The target is a peptidylprolyl isomerase: MGVTKETITPGNGTNYPKPGDTVTMHYTGTLENGKKFDSSRDRNEYFVTKIGVGKVIKGWDEGVPQMSLGERAKLTITPDYGYGAAGVGNGLIPGNATLIFDVELIKIN

The starting binder is a nanobody, numbered sequentially along its chain: EVQLVESGGGLVQAGGSLRLSCVASGIFDFHRAMAWYRQPPGNERDWVATILSDETSYADSVKGRFTVSRDNAKNTLYLQMNSLEPEDTATYYCWDYLDEIWGQGTLVTVSS

Predicted starting complex, target first:
Amino acid sequence: MGVTKETITPGNGTNYPKPGDTVTMHYTGTLENGKKFDSSRDRNEYFVTKIGVGKVIKGWDEGVPQMSLGERAKLTITPDYGYGAAGVGNGLIPGNATLIFDVELIKIN
Amino acid sequence: EVQLVESGGGLVQAGGSLRLSCVASGIFDFHRAMAWYRQPPGNERDWVATILSDETSYADSVKGRFTVSRDNAKNTLYLQMNSLEPEDTATYYCWDYLDEIWGQGTLVTVSS
Repeated sequence: MGVTKETITPGNGTNYPKPGDTVTMHYTGTLENGKKFDSSRDRNEYFVTKIGVGKVIKGWDEGVPQMSLGERAKLTITPDYGYGAAGVGNGLIPGNATLIFDVELIKIN
Repeated sequence: EVQLVESGGGLVQAGGSLRLSCVASGIFDFHRAMAWYRQPPGNERDWVATILSDETSYADSVKGRFTVSRDNAKNTLYLQMNSLEPEDTATYYCWDYLDEIWGQGTLVTVSS
């Protein structure tokens, strides 16, 4: 249950975000069937947030701190660490969906 | 704990416009999924619109008339309502999909 990380491109292996840090990232989110539901890359706009403090889904709050600076990784997030049984909108994200994020950690603070 | 506060409701004539606001307090980032719902008098809450990042979706009954948007610097979600009809009369609520919390609601009354 939760989040698993699969490294695509290694980071520096030394600098990891801590709770409350501001992280700058790119991401692409897909459902298990490959359908894309969100991407910062499509917007050509970095996503900046505080991590580990409940601003984002739990899968990110627990998964992103496992990434080192410069790392690109696939995060596979169980529904309870995502949007749960309810999902989002009128089927934008179905209920009980596993979420898959291709995440790149570009900057810490 | 995050709290949501809606405002901007009021009495408006049919054909008019209103903009509702939903201000979040606490640790909050409107890049996560948010929605507007409404509860007409004597009825259940109906979904109105959802925003996830830049992706939006709307109930058929409001499509083309209502626009959801956000201002992250102000921690505020907006619902722009144009071409209002008496059937749009309801208490409007914002909803946070992540924490599963409701605001207190703001009443919109559209007179004929």

All structures and binding effects described here are computed predictions; none has been measured.

Problem: In round 1, the binder mutation is Y97→Q. The tyrosine, in CDR3, rests against target Y83 and V88 and hydrogen-bonds to the backbone of target G89. Is the variant predicted to outperform the starting design at binding?

Solution: No, it is predicted to underperform, and the starting design remains the incumbent. The glutamine cannot be placed reliably. In this sequence context, losing the ring's packing may be the cost.

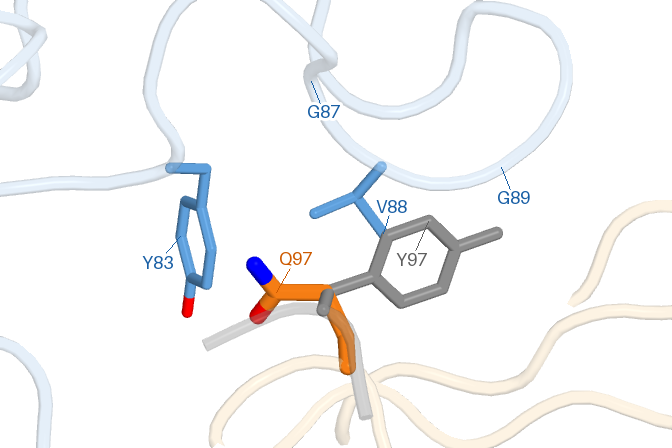
Binder Y97→Q beside target Y83, G87, V88 and G89, with the old side chain gray, the new one orange and target residues blue. In every panel, a dashed line is a polar contact in that particular model; some don't hold up in repeat predictions, and the text doesn't count them.

Problem: Round 2 pairs S53→T with D54→E in CDR2. Binder S53 hydrogen-bonds to target Y27 and D38, while binder D54 forms a salt bridge with target R43, near the like-charged E45. Is complex formation predicted to be favoured or disfavoured?

Solution: Disfavoured, with neither new side chain confidently located. Both mutations conserve chemistry but add bulk, so this polar patch may be sensitive to spacing.

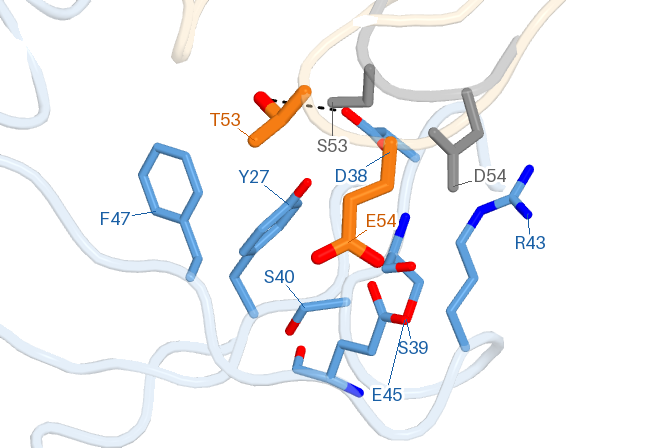
Binder S53→T and D54→E among target Y27, D38, R43 and E45.

Problem: Round 3 tries D29→L in CDR1, where the aspartate hydrogen-bonds to target T49 and lies against target K55. Does this reduce predicted binding?

Solution: Yes, it reduces it. The leucine's position is uncertain, but its side chain cannot form hydrogen bonds, which suggests that a polar group is useful here.

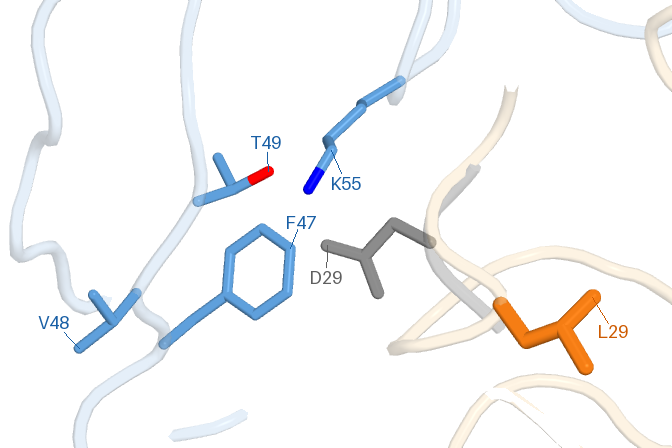
Binder D29→L, overlaid on the earlier design's pose, near target F47, T49 and K55.

Problem: Round 4 combines T50→P in CDR2 with Y97→K. Binder T50 sits against target G89, and the tyrosine contacts target Y83, V88 and G89. Does the variant gain or lose predicted affinity?

Solution: It loses a great deal, and no dependable geometry emerges. Proline may distort the binder's backbone, or lysine may bring charge to a largely nonpolar surface; their effects cannot be separated.

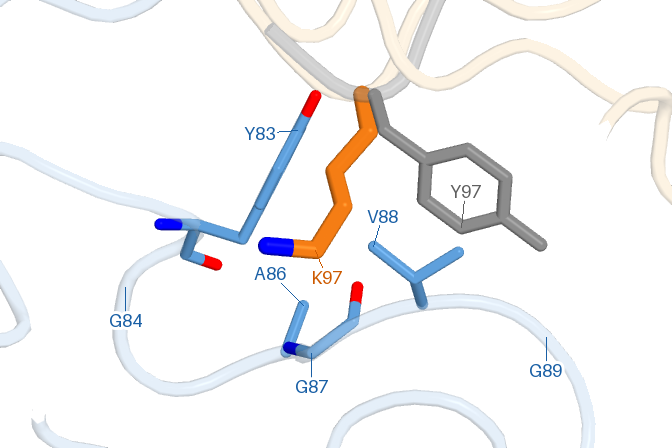
Binder Y97→K, superimposed on the earlier design's pose, with target Y83, G87, V88 and G89.

Problem: Round 5 makes R32→Y and A33→W in CDR1. The arginine hydrogen-bonds to the backbone of target G54. The alanine nestles against target Y83 and V88, its own backbone bonding to that Y83. Is this variant expected to outperform the incumbent?

Solution: No, it is expected to bind far less well. Its contacts are unresolved, though tryptophan could plausibly overfill a space that fits alanine, and losing the arginine may also matter.

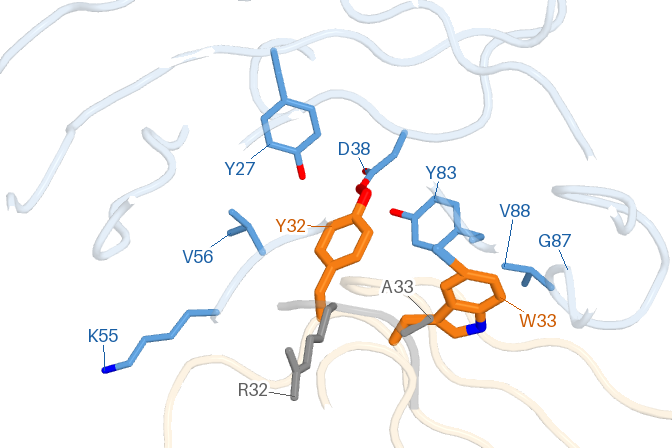
Binder R32→Y and A33→W with target K55, V56, Y83 and V88.

Problem: Round 6 makes T50→I alone, replacing the binder threonine that meets target G89. Does the prediction favour or disfavour complex formation?

Solution: It strongly disfavours it, leaving the isoleucine's placement in doubt. Contact with glycine means a close approach to the target's backbone, so there may be little room for a larger residue.

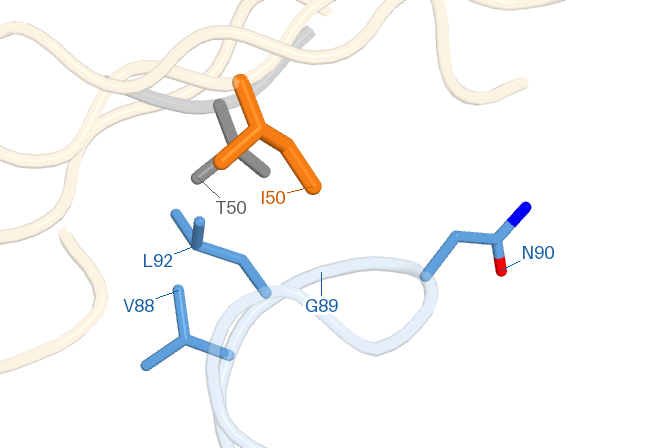
Binder T50→I beside target V88, G89, N90 and L92.

Problem: Round 7 joins D29→P to S53→R. Binder D29 contacts target T49 and K55, and binder S53 hydrogen-bonds to target Y27 and D38. Do the mutations reduce modelled binding?

Solution: Yes, they reduce it, and neither residue has a trustworthy position. Proline lacks a polar side chain and arginine is much longer than serine, so either could disrupt the local hydrogen bonds.

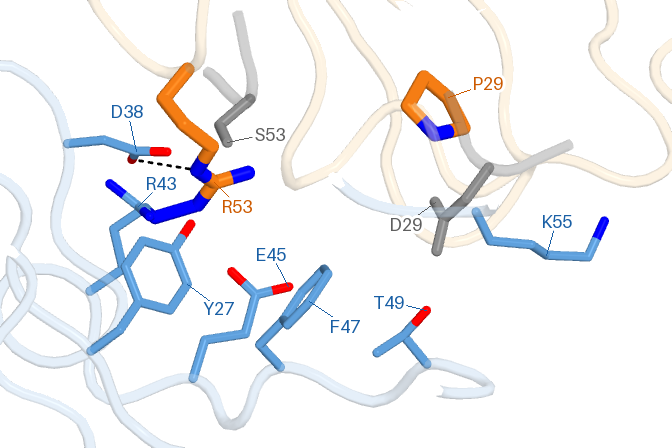
Binder D29→P and S53→R with target Y27, D38, R43, T49 and K55.

Problem: Round 8 introduces F30→Y in CDR1 and E55→R in CDR2. The phenylalanine has no consistent partner on the target, and the glutamate only grazes target F37 and L92. Say whether predicted affinity is gained or lost.

Solution: It is gained, and this variant becomes the incumbent. Binder R55 hydrogen-bonds to the backbone of target K36 and F37, while binder Y30 brushes target R43. Elsewhere, binder L52 now meets target V88, binder S57 bonds to the backbone of target G89, and binder S53 trades its bond to target Y27 for one to R43. Arginine can donate hydrogen bonds to backbone carbonyls where glutamate cannot, a plausible source of the gain, although neither mutation is tested alone.

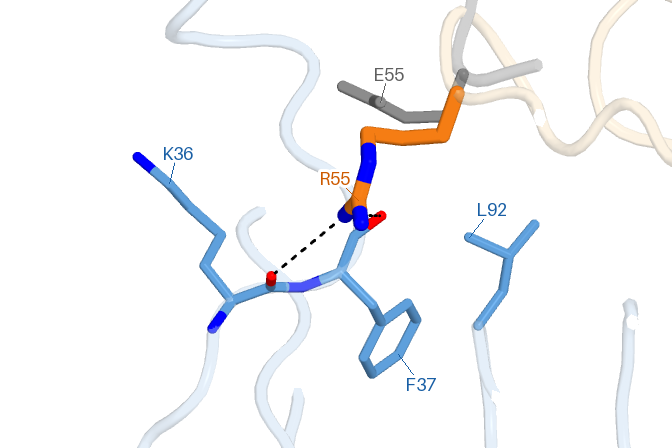
Binder E55→R next to target K36, F37 and L92.

Problem: Round 9 applies R32→K and S57→Y to the new incumbent. Binder R32 lightly contacts target G54 and K55. Binder S57, in CDR2, bonds to the backbone of target G89 and leans on target L92. Is the variant predicted to outperform the incumbent?

Solution: No, it falls far behind, with no reliable arrangement for either residue. Tyrosine may crowd the target loop that serine fits against, though the lysine could share the blame.

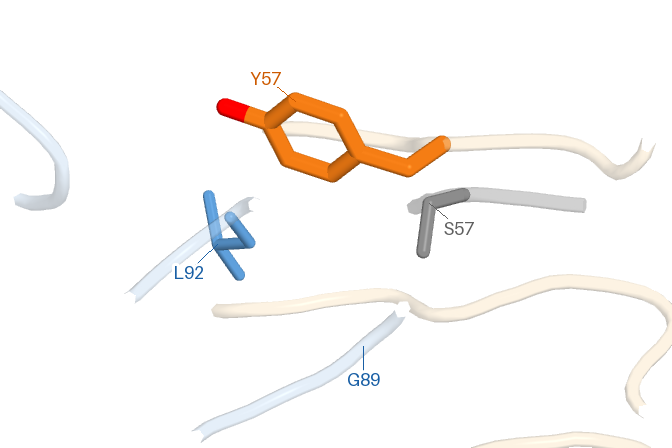
Binder S57→Y beside target G89 and L92.

Problem: Round 10 tests Y30→E with R32→W. The outgoing residues make only glancing contacts, the tyrosine with target R43 and the arginine with target G54 and K55. Is modelled complex formation favoured or disfavoured?

Solution: Disfavoured. Binder E30 lies against target K55, and binder W32 reaches target F47, V56 and W60, but binder I27 and D29 lose their packing against target K55. The new hydrophobic contacts may come at the price of disturbing the rest of CDR1.

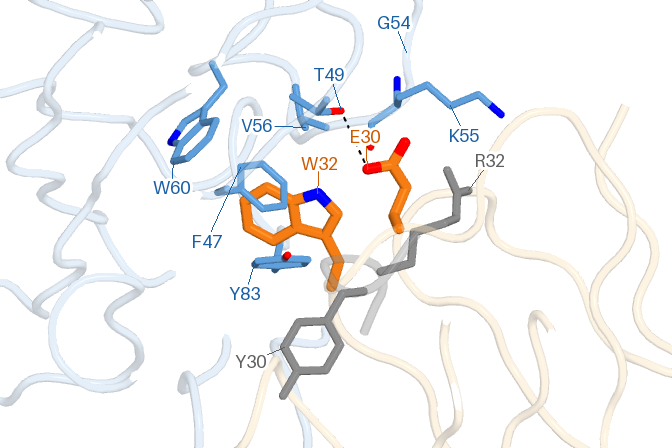
Binder Y30→E and R32→W among target F47, K55, V56 and W60.

Problem: Round 11 makes L98→F in CDR3, where the leucine fits against target K55, V56 and I57. Does this reduce predicted binding?

Solution: Yes, sharply, and the ring's location is uncertain. Since both residues are hydrophobic, size and shape probably matter: a broad, rigid ring may not settle where leucine does.

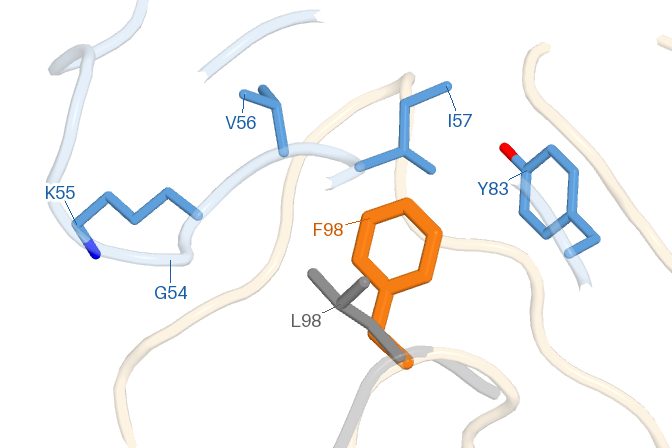
Binder L98→F with target K55, V56, I57 and Y83.

Problem: Round 12 pairs Y30→W with Y97→V. Binder Y30 skims target R43, while binder Y97 covers target Y83, G87 and V88 and bonds to the G89 backbone. Is the variant expected to gain or lose affinity?

Solution: It is expected to lose heavily, and its contacts cannot be assigned. Valine's short side chain offers the target loop no hydrogen bond, which may contribute, as may the tryptophan's bulk.

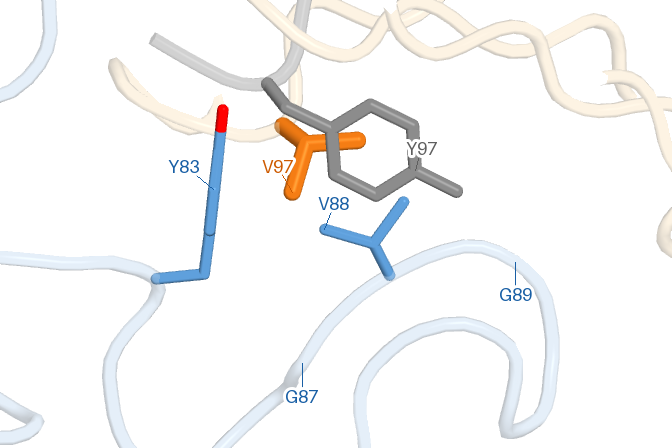
Binder Y97→V near target Y83, G87, V88 and G89.

Problem: Round 13 returns to T50→I, now in a binder carrying Y30 and R55. The threonine still abuts target G89. Does the variant outperform the incumbent in computed binding?

Solution: No, it underperforms by a wide margin, again without a settled structure. The same result in two backgrounds strengthens the inference that this spot needs threonine's smaller size or its polarity.

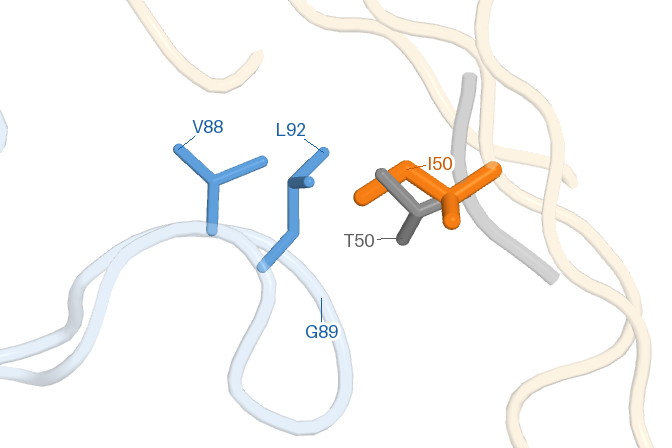
Binder T50→I with target V88, G89 and L92.

Problem: Round 14 makes D29→N and H31→M in CDR1. The aspartate hydrogen-bonds to target T49 and forms a salt bridge with target K55. The histidine lies against target Y27 and F47, hydrogen-bonding to the former. Is complex formation predicted to be favoured or disfavoured?

Solution: Favoured, and both mutations enter the incumbent. Binder M31 tucks among target V56, I57, W60 and F101, and its backbone bonds to target Y83. Binder N29 meets target F47 and bonds to the backbone of target K55, while binder I27 loses its contact with that lysine. Flexible, nonpolar methionine probably suits this hydrophobic pocket, and asparagine preserves hydrogen bonding, but their individual contributions are unknown.

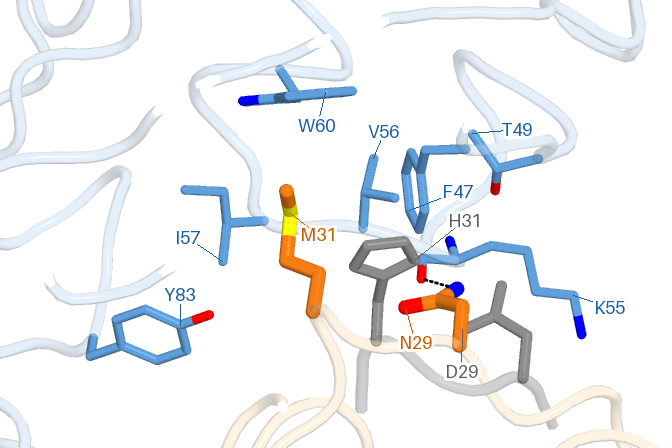
Binder D29→N and H31→M among target F47, K55, V56, I57, W60 and Y83.

Problem: Round 15 revisits Y97→Q. In the current incumbent, the tyrosine rests on target V88 and bonds to the backbone of target G89. Does the mutation reduce predicted binding?

Solution: No, it increases it, and the mutation is kept. Binder Q97 hydrogen-bonds to the backbone of target G87. Unlike in round 1, the outgoing tyrosine is not packed against target Y83, so there may be less to lose by exchanging it for a flexible amide. A mutation's value can depend on the rest of the sequence.

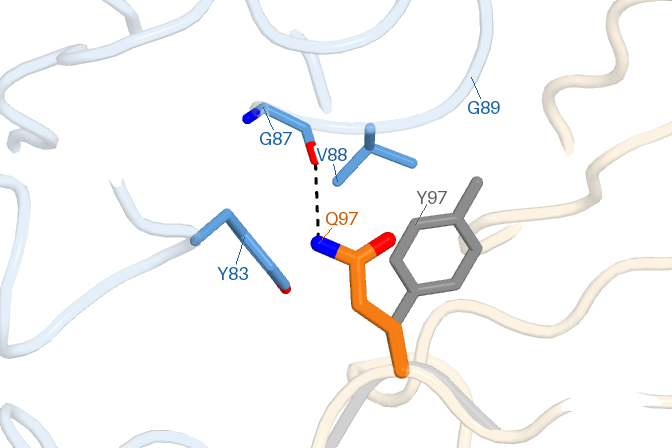
Binder Y97→Q alongside target Y83, G87, V88 and G89.

Problem: Round 16 combines L52→Y in CDR2 with D99→R in CDR3. The leucine sits among target Y83, V88 and I93, and the aspartate just reaches target G54. Say whether the variant gains or loses modelled affinity.

Solution: It loses substantially. Binder Y52 keeps the leucine's partners, adds target F37 and D38, and hydrogen-bonds to target Y83. However, binder R99 brings positive charge near target K55. Binder M31 also loses contact with target F47, binder R32 its bond to target G54, and binder R55 its packing against target F37. Repulsion, displacement by the larger ring, or both may outweigh the added contacts.

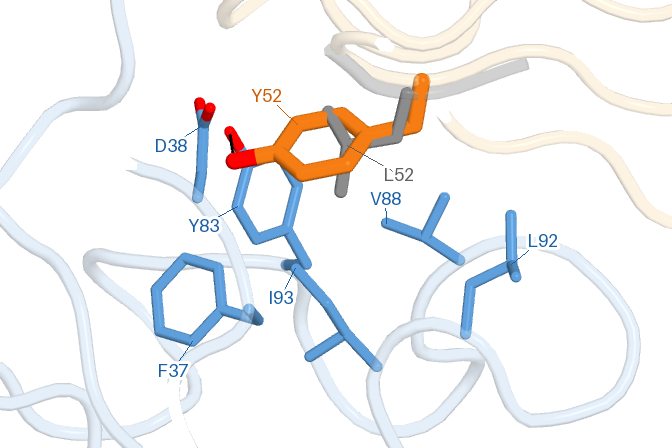
Binder L52→Y among target F37, D38, Y83, V88 and I93.

Problem: Round 17 tries N29→F with R32→K. Binder N29 touches target F47 and bonds to the backbone of target K55, and binder R32 bonds to the backbone of target G54 and K55. Is the variant predicted to outperform the incumbent?

Solution: No, it underperforms badly. Binder F29 finds no lasting contact, and binder K32 merely grazes target G54 and K55. Losing the hydrogen bonds to this loop is the likely cause.

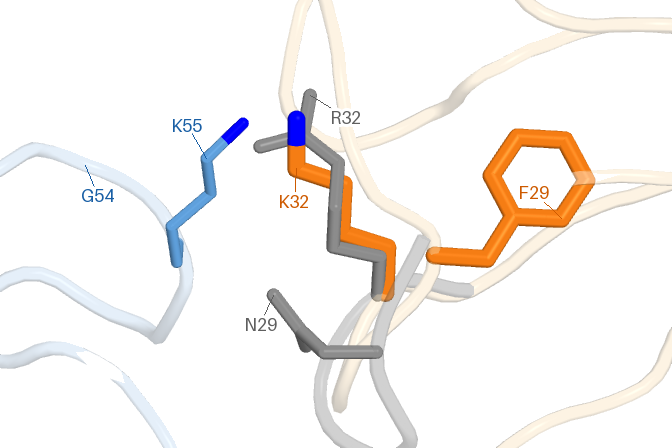
Binder N29→F and R32→K near target G54 and K55, with the old binder overlaid on the new pose.

The best design overall is the incumbent from round 15, carrying D29→N, F30→Y, H31→M, E55→R and Y97→Q. It is predicted to bind far better than the starting design, and its interface is modelled with confidence.

Its sequence is: EVQLVESGGGLVQAGGSLRLSCVASGIFNYMRAMAWYRQPPGNERDWVATILSDRTSYADSVKGRFTVSRDNAKNTLYLQMNSLEPEDTATYYCWDQLDEIWGQGTLVTVSS

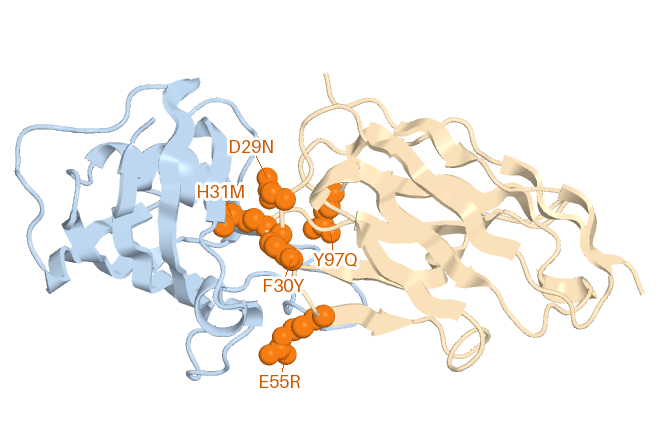
The whole final complex, with the target pale blue, the binder pale orange and side chains that differ from the start as orange spheres.

The predictions favour a hydrophobic centre built from medium-sized, nonaromatic side chains. Binder M31 occupies the pocket lined by target F47, V56, I57, W60 and F101. Binder L52 meets target Y83, V88 and I93, and binder L98 covers target V56 and I57.

Around that centre, they favour polar side chains that bond to the target's backbone: binder N29 and R32 at the target's G54–K55 loop, binder R55 at target K36 and F37, and, with the other retained mutations present, binder Q97 at target G87. The binder's small S53 and acidic D54 suit the charged patch at target D38 and R43.

The clearest things to avoid are isoleucine at binder position 50, where threonine is preferred, and phenylalanine at 98. Leucine at 29 also lowers predicted binding. Paired mutations argue less directly against replacing binder R32, enlarging binder positions 33, 52, 53, 54 or 57, and placing positive charge near target K55. Extra contacts alone do not ensure better predicted binding, particularly when existing ones are lost in exchange.